Mutating a nanobody against a DUF5678 protein

The target is a DUF5678 domain-containing protein from Chloroflexota, or possibly one domain of it: MGIVLKEPTLVWQIEQLASQSTRPVEQVLEMAVRTYLDERECDAIHIETEAFWAMHDELLSKFTGQYVAMFHGDVIDYGPDASILEQRVRERLGLLPVLIAPVEPGPRRDLRWRGGRIEAAR

The starting binder is a nanobody: QVKLEESGGGSVQAGGSLRLSCAASGHTADYPFMGWFRQVPGKEREGVARINLIMDRAWYADSVRDRFTISQDNAKNTVYLQMNSLKLEDTAIYYCTLMPSGDWSYSPPNNVWGQGTQVTVSS

Modelled complex:
């Protein structure tokens, strides 16, 4: 049931941080793991974002006004409702990072994204 | 409950052509990619060609580029593999597959596989 850390220096460092902050070791570990997992997801979504903009003209010709789902540099699904699309993709891919992005005219812009869902900034 | 119906295999002399067909039926919405792998007995399956059904965009293994063409007929949920300038090394069992992603990694619970079609090229 449990996960075990075997690297002694790492165990010692986490114990020191927990002691210094008067927090249970479990809380420090959970925060560290959450941060790492969030960073990995963000990195994956950045890759999909680059692929999205690289094919944006083609997406406009096919899907203007809809959302697309990007995974491993390809379009794997699309639809007019981002929440329905996200649910459908999650059933298929689980926790793997997927970019859901609106296909709209206009220049490249920063997309805001959270956990595989992206909405354009105002 | 997805089914694949394959056809078009057979024997041909080197330099000849064959066309494979694969028709998908059932609940295919989760599979935006279709394509072919091939397998020589005693070796691992290798990817031959695939198409993104949504984008109508094809990919080919280097060994078949410029000789094979994959295409789709959306109305019939069917893909075709036109194999030209066939070589002895193209002899294999060709398996049609539906794929949820363009990743060539084998994922048995997620891919749908056909029964396989023998292609034999003779000198």
């Amino acid at each position: 049931m449990g996960i075990v850390l075997k690297e002694p220096t790492l165990v010692w460092q986490i114990e020191q941080l927990a002691s210094q902050s008067t927090r249970p070791v479990e809380q420090v570990l959970e925060m560290a793991v959450r941060t790492y997992l969030d960073e990995r997801e963000c990195d994956a979504i950045h890759i999909e974002t680059e692929a999205f903009w690289a094919m944006h003209d083609e997406l406009l010709s096919k899907f203007t006004g809809q959302y697309v789902a990007m995974f491993h540099g390809d379009v794997i699904d699309y639809g007019p409702d981002a929440s329905i699309l996200e649910q459908r993709v999650r059933e298929r891919l689980g926790l793997l990072p997927v970019l859901i992005a609106p296909v709209e005219p206009g220049p490249r812009r920063d997309l805001r994204w959270r956990g595989g869902r992206i909405e354009a900034a105002r | 409950q997805v089914k694949l119906e394959e056809s078009g295999g057979g024997s041909v002399q080197a330099g000849g052509s064959l066309r494979l067909s694969c028709a998908a039926s059932g609940h295919t919405a989760d599979y935006p990619f279709m394509g072919w792998f091939r397998q020589v007995p005693g070796k691992e399956r290798e990817g031959v060609a695939r198409i993104n059904l949504i984008m109508d965009r094809a990919w080919y293994a280097d060994s078949v580029r410029d000789r094979f063409t994959i295409s789709q007929d959306n109305a019939k949920n069917t893909v075709y593999l036109q194999m030209n300038s066939l070589k002895l090394e193209d002899t294999a069992i060709y398996y049609c597959t539906l794929m949820p992603s363009g990743d060539w990694s084998y994922s048995p619970p997620n891919n749908v596989w056909g029964q396989g079609t023998q292609v034999t090229v003779s000198s």

Numbering runs sequentially along each chain, without an antibody scheme. The structures are computed, so read every effect on binding as a prediction rather than a measurement.

The site on the target combines strand residues (F71 and D74 through Y78), helical residues (M55, E58, L59, K62, F63, R92 and L93) and loop residues (H72 and L96). In the binder's CDR1, D30, P32 and F33 rest against target R92, I76 and D74, respectively. In CDR2, N52 hydrogen-bonds to target D74 and the V75 backbone, I54 and M55 lie on a largely hydrophobic patch, and R57 forms a salt bridge with target E58. In CDR3, S101 meets target F71. Both chains have an M55, but mutations always refer to the binder. Each variant is made from, and compared with, the best design so far, which we call the working design.

We begin with M55E in CDR2, and the predicted result is much weaker binding. The methionine lies against target E58, L59, K62, F63 and V75, and its backbone hydrogen-bonds to K62. With glutamate, the binder cannot be placed reliably. A likely reason is that a negative charge sits badly among hydrophobic side chains and beside target E58.

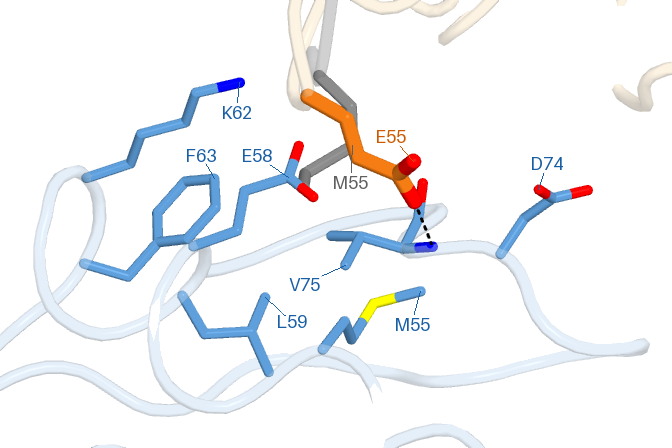
M55E near target M55, E58, L59, K62, F63, D74 and V75, with the old side chain gray, the new one orange and target residues blue. Only one of the repeated predictions is pictured each time, with dashes for its possible hydrogen bonds; the description keeps to bonds found in a majority of the models.

Per the model, D30E in CDR1 probably leaves affinity about the same. Aspartate rests against target R92, while the longer glutamate only grazes it. The extra reach seems to buy nothing, and D30 stays.

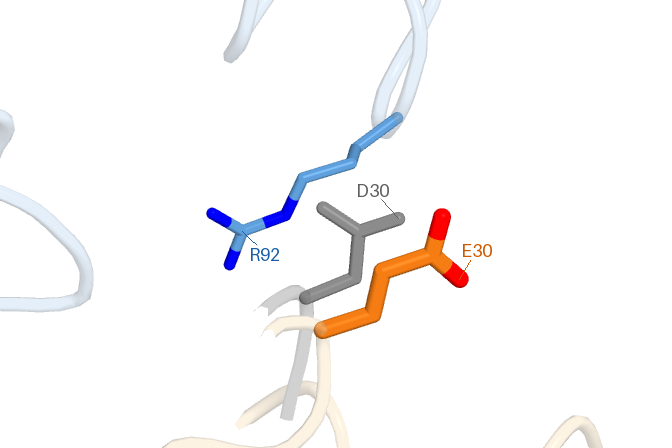
D30E beside target R92.

In this model, N52L, I54M and M55L together appear to leave the binder far worse at binding. No dependable arrangement of the complex emerges. Leucine cannot make the side-chain hydrogen bonds of N52, and the other mutations reshape CDR2's hydrophobic face, where I54 fits against target F63, V75, I76 and Y78. Any of these changes could be responsible.

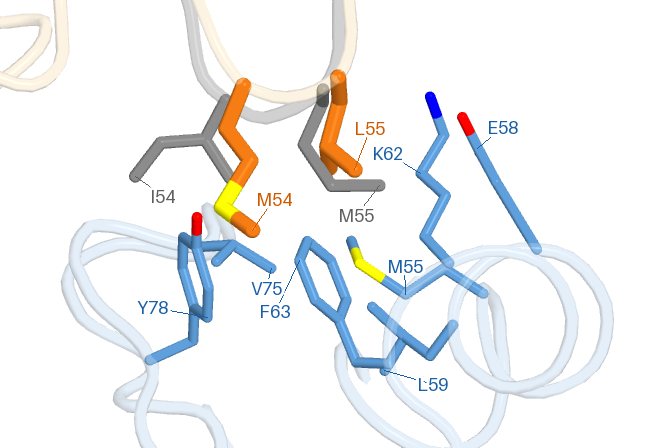
I54M and M55L, overlaid on the earlier design's pose, with target M55, E58, L59, K62, F63, V75 and Y78.

With R57Y in CDR2 plus S101N and D103P in CDR3, predicted binding suffers badly. The binder's position becomes uncertain. Tyrosine cannot keep the salt bridge to target E58, asparagine adds bulk beside target F71, and proline constrains the backbone near target H72. This variant cannot separate those effects.

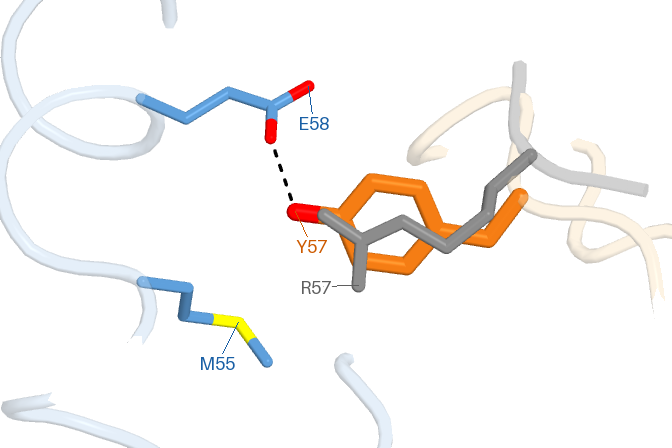
R57Y with target M55 and E58.

Next comes D103N alone, and the computed call is improved binding. Aspartate only brushes target H72, whereas asparagine settles against it, and binder S101 gains a hydrogen bond to the same histidine. A neutral amide may let the loop sit closer. D103N enters the working design.

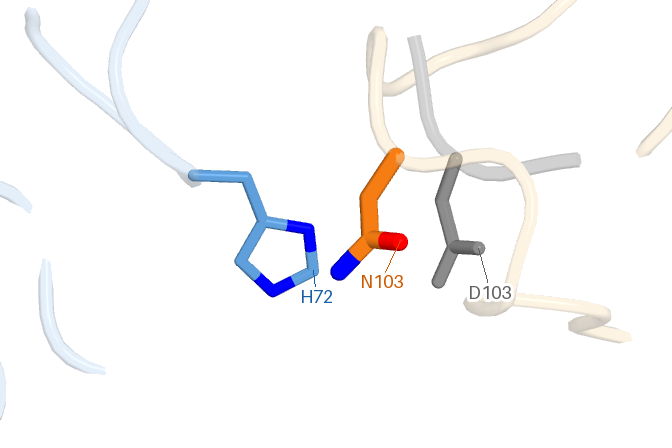
D103N beside target H72.

According to the model, R57Y alone probably lowers affinity sharply. Arginine pairs with target E58, but the tyrosine variant finds no convincing way to bind. This mutation is thus damaging by itself, plausibly because an uncharged ring cannot complement an acidic surface.

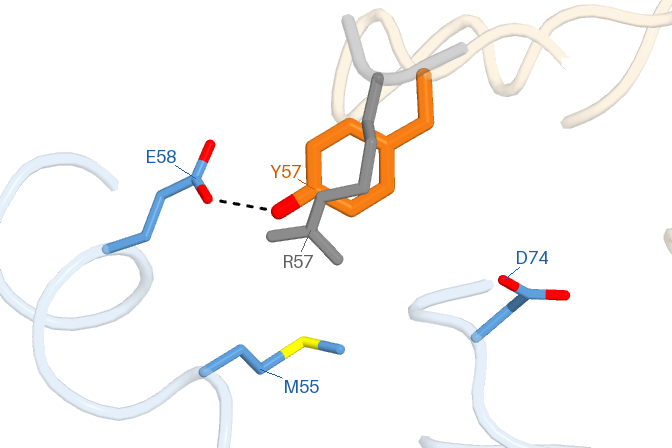
R57Y with target M55, E58 and D74.

R57M, S101Y and Y106F appear, as modeled, to make a far poorer binder. Its contacts cannot be trusted, so we reason from the old ones. Methionine removes the charge facing target E58, and tyrosine may crowd the spot where S101 touches target F71 and hydrogen-bonds to H72. In CDR3, Y106, which lies against target F71, H72 and L96, loses its hydroxyl. We cannot divide the blame among them.

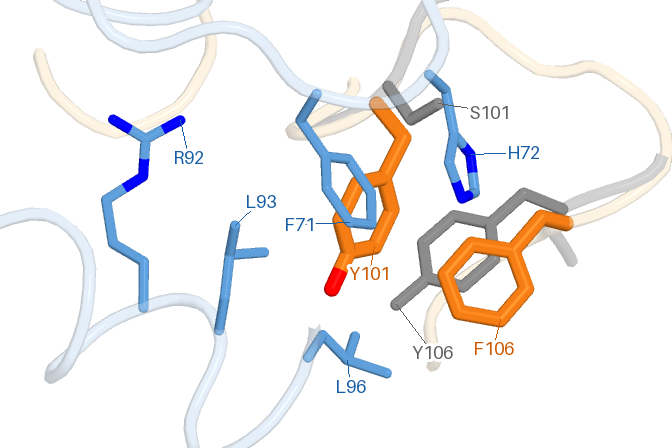
S101Y and Y106F with target F71, H72, R92, L93 and L96.

As for A29E, M55R and Y106N, binding is expected to suffer greatly. The complex is again poorly defined. A29 in CDR1 merely skims target R92, while the other mutations put a charge into the methionine's hydrophobic patch and remove the ring lying on target F71, H72 and L96. Those are the likelier causes, though neither is isolated.

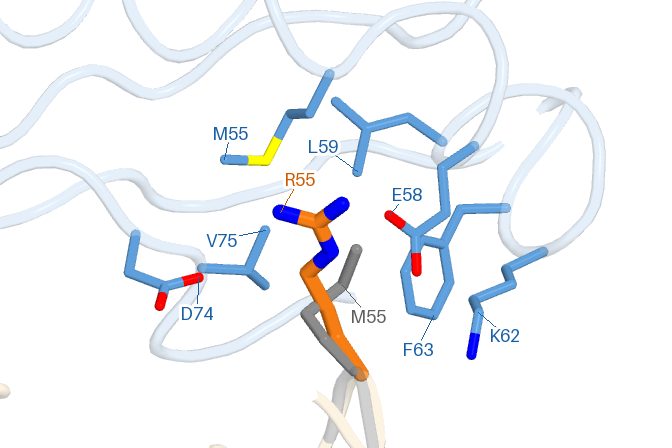
M55R, overlaid on the earlier design's pose, with target M55, E58, L59, K62, F63, D74 and V75.

For Y106F alone, the prediction is stronger binding. Both rings contact target F71, H72 and L96, so the contacts do not explain the gain. Perhaps this largely nonpolar spot suits a ring without a hydroxyl. We carry Y106F forward, noting that a losing combination had concealed a useful mutation.

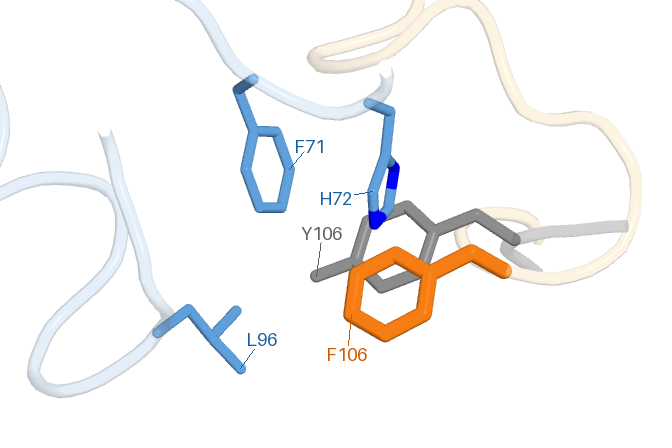
Y106F with target F71, H72 and L96.

Per the model, A58P in CDR2 with P100L and P109E in CDR3 probably boosts affinity. P100 hardly reaches target I76, whereas leucine rests against target L93. Positions 58 and 109 make no lasting contact before or after. The new hydrophobic contact is an attractive explanation, but changes in loop shape could also contribute. All three join the working design.

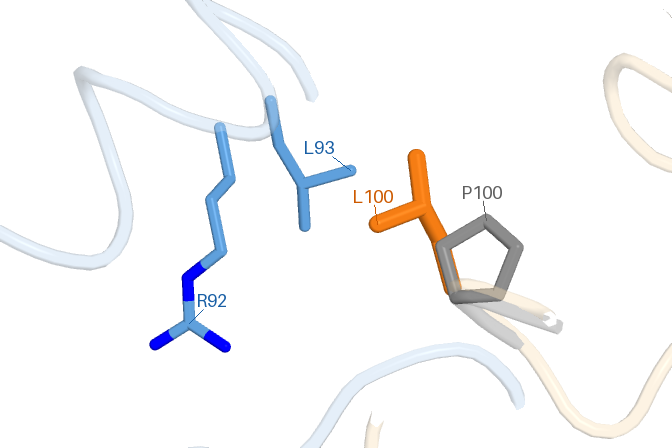
P100L with target R92 and L93.

In this model, W104F, S105D and N110L appear to leave the binder no better or worse. These CDR3 positions have no consistent target contact with either side chain, and the mutations are not kept.

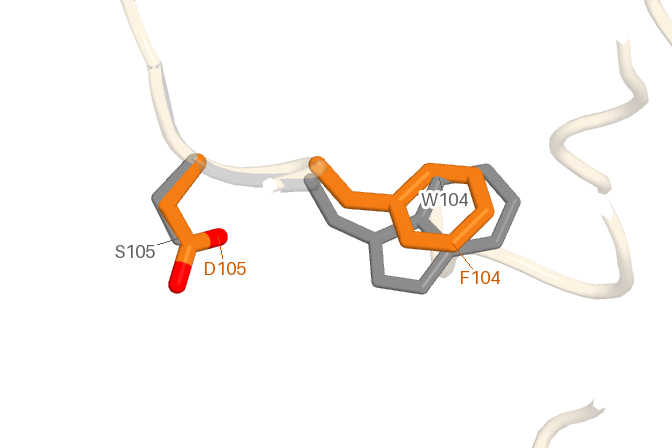
W104F and S105D, with no target residue close enough to draw.

With W104F, S107G and N110L, predicted binding is essentially unaffected. Position 107 also stays off the target, and any flexibility that glycine adds brings no evident benefit.

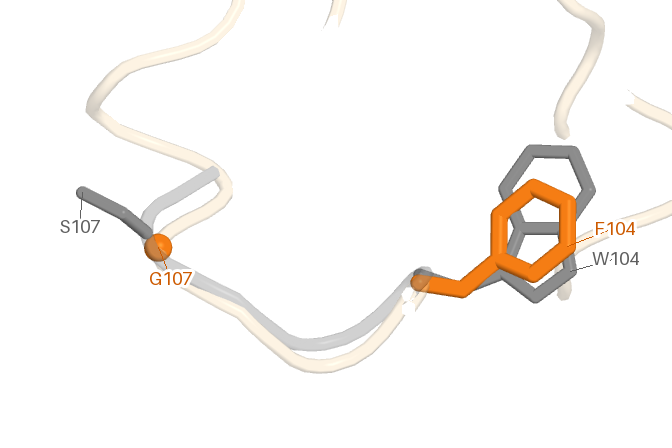
W104F and S107G, with no target residue in view.

For S105D, P108Q and N110L, the computed call is roughly unchanged binding. Neither proline nor glutamine at 108 holds a contact with the target, so this stretch of CDR3 seems to tolerate quite different chemistry.

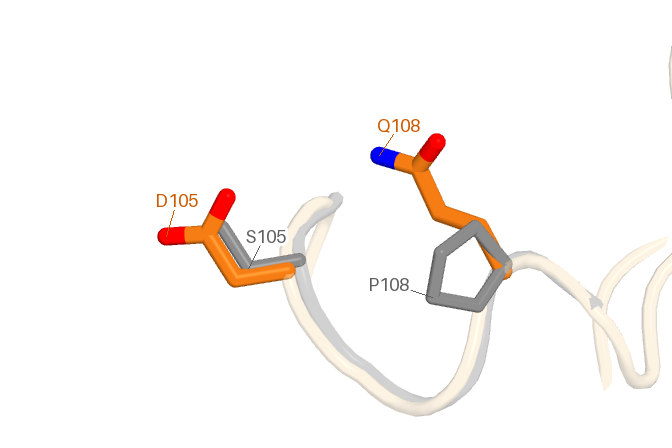
S105D and P108Q, with no target residue near enough to show.

The model suggests that F106L lowers affinity. In the working design, phenylalanine spans target F71, H72, L93 and L96. Leucine keeps F71 and H72 but loses both target leucines. Together with the tyrosine comparison, this suggests that the position needs both the breadth of a ring and a nonpolar edge. F106 stays.

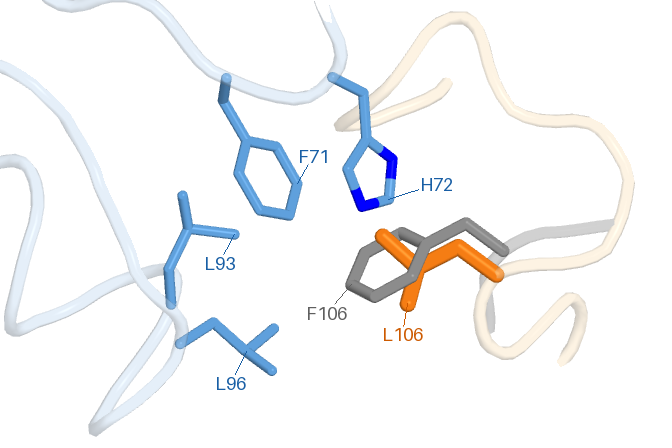
F106L with target F71, H72, L93 and L96.

As modeled, S105D, S107G and N110L appear to make the binder neither better nor worse. Regrouping these mutations still creates no stable contact, and the working design stands.

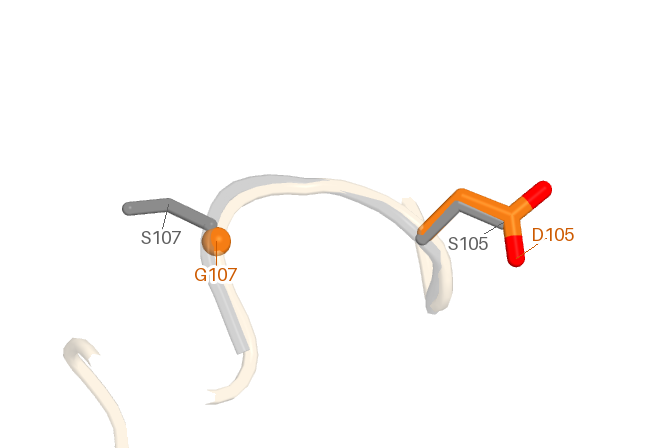
S105D and S107G, with no target residue in drawing range.

In the case of M55Y, predicted binding suffers severely. Methionine nestles among target E58, L59, K62, F63 and V75, while tyrosine leaves the binder without a credible placement. Charge alone therefore cannot explain the losses at this position. The patch seems to need a slender, flexible, nonpolar side chain.

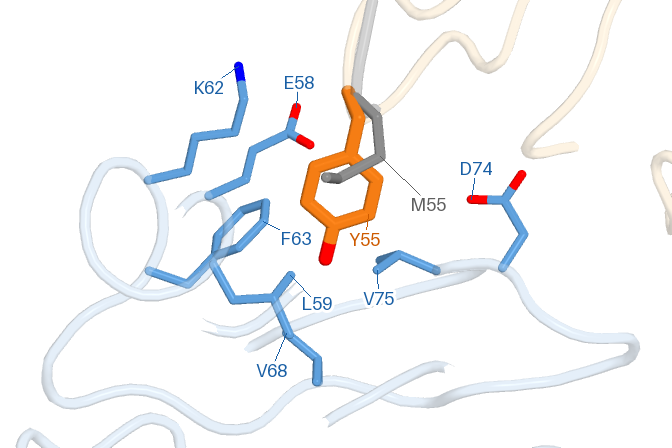
M55Y, overlaid on the earlier design's pose, with target E58, L59, K62, F63, V68, D74 and V75.

For D30E with the CDR2 mutations R50P and R57V, the prediction is much weaker binding. By now D30 forms a salt bridge with target R92, and R57 pairs with target E58 and D74. Glutamate keeps contact with R92 but loses the bridge, valine scarcely reaches E58, and binder N52 loses its hydrogen bond to target D74. Position 50 has no persistent contact either way, though proline could distort the backbone. The disrupted polar network is a plausible cause, but no single mutation can be blamed.

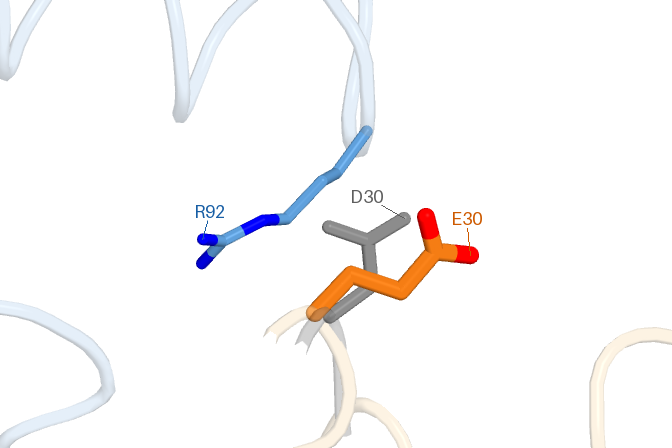
D30E beside target R92.

Per the model, W104F alone probably does not alter affinity. Neither ring engages the target consistently, which agrees with the earlier combinations, and W104 stays.

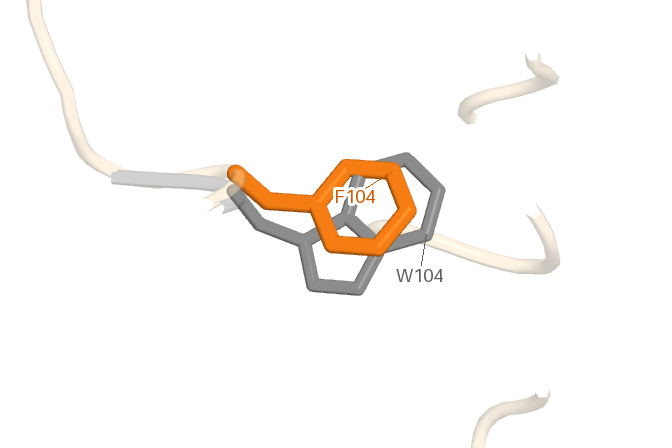
W104F, with no target residue close enough to draw.

The best design overall carries A58P, P100L, D103N, Y106F and P109E. Its interface is modeled with confidence, and it is predicted to bind far better than the starting nanobody: QVKLEESGGGSVQAGGSLRLSCAASGHTADYPFMGWFRQVPGKEREGVARINLIMDRPWYADSVRDRFTISQDNAKNTVYLQMNSLKLEDTAIYYCTLMLSGNWSFSPENNVWGQGTQVTVSS

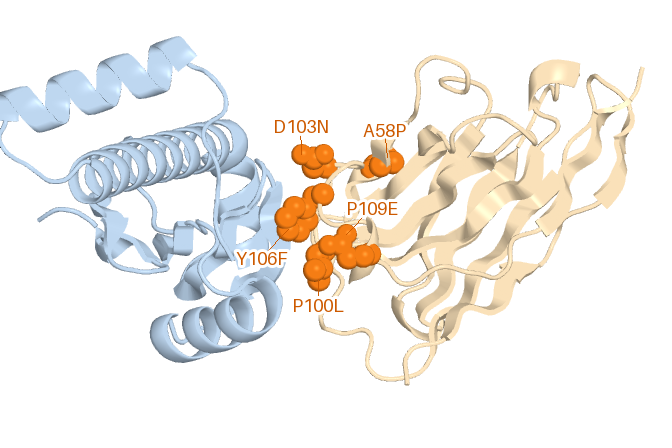
The final complex, with the target pale blue, the binder pale orange and side chains that differ from the start as orange spheres.

Against this target, the predictions favor a CDR2 that combines hydrophobic fit with polar pairing. Binder I54 and a flexible M55 cover the patch around target F63 and V75, N52 hydrogen-bonds to the target strand, and a positive R57 meets target E58 and D74. In CDR1, a short acidic D30 pairs with target R92, while P32 and F33 supply contacts that remain untested. In CDR3, the favored arrangement is a small hydrogen-bonding S101 and a neutral N103 at target H72, with F106 spanning target F71, H72, L93 and L96. Binder L100 adds contact with target L93, although its benefit is seen only in combination.

The predictions argue against a charged or bulky aromatic residue at binder position 55, loss of the positive charge at 57, and a smaller or hydroxyl-bearing side chain at 106. They offer little reason to vary 104, 105, 107, 108 or 110, where the mutations tried leave expected binding about the same.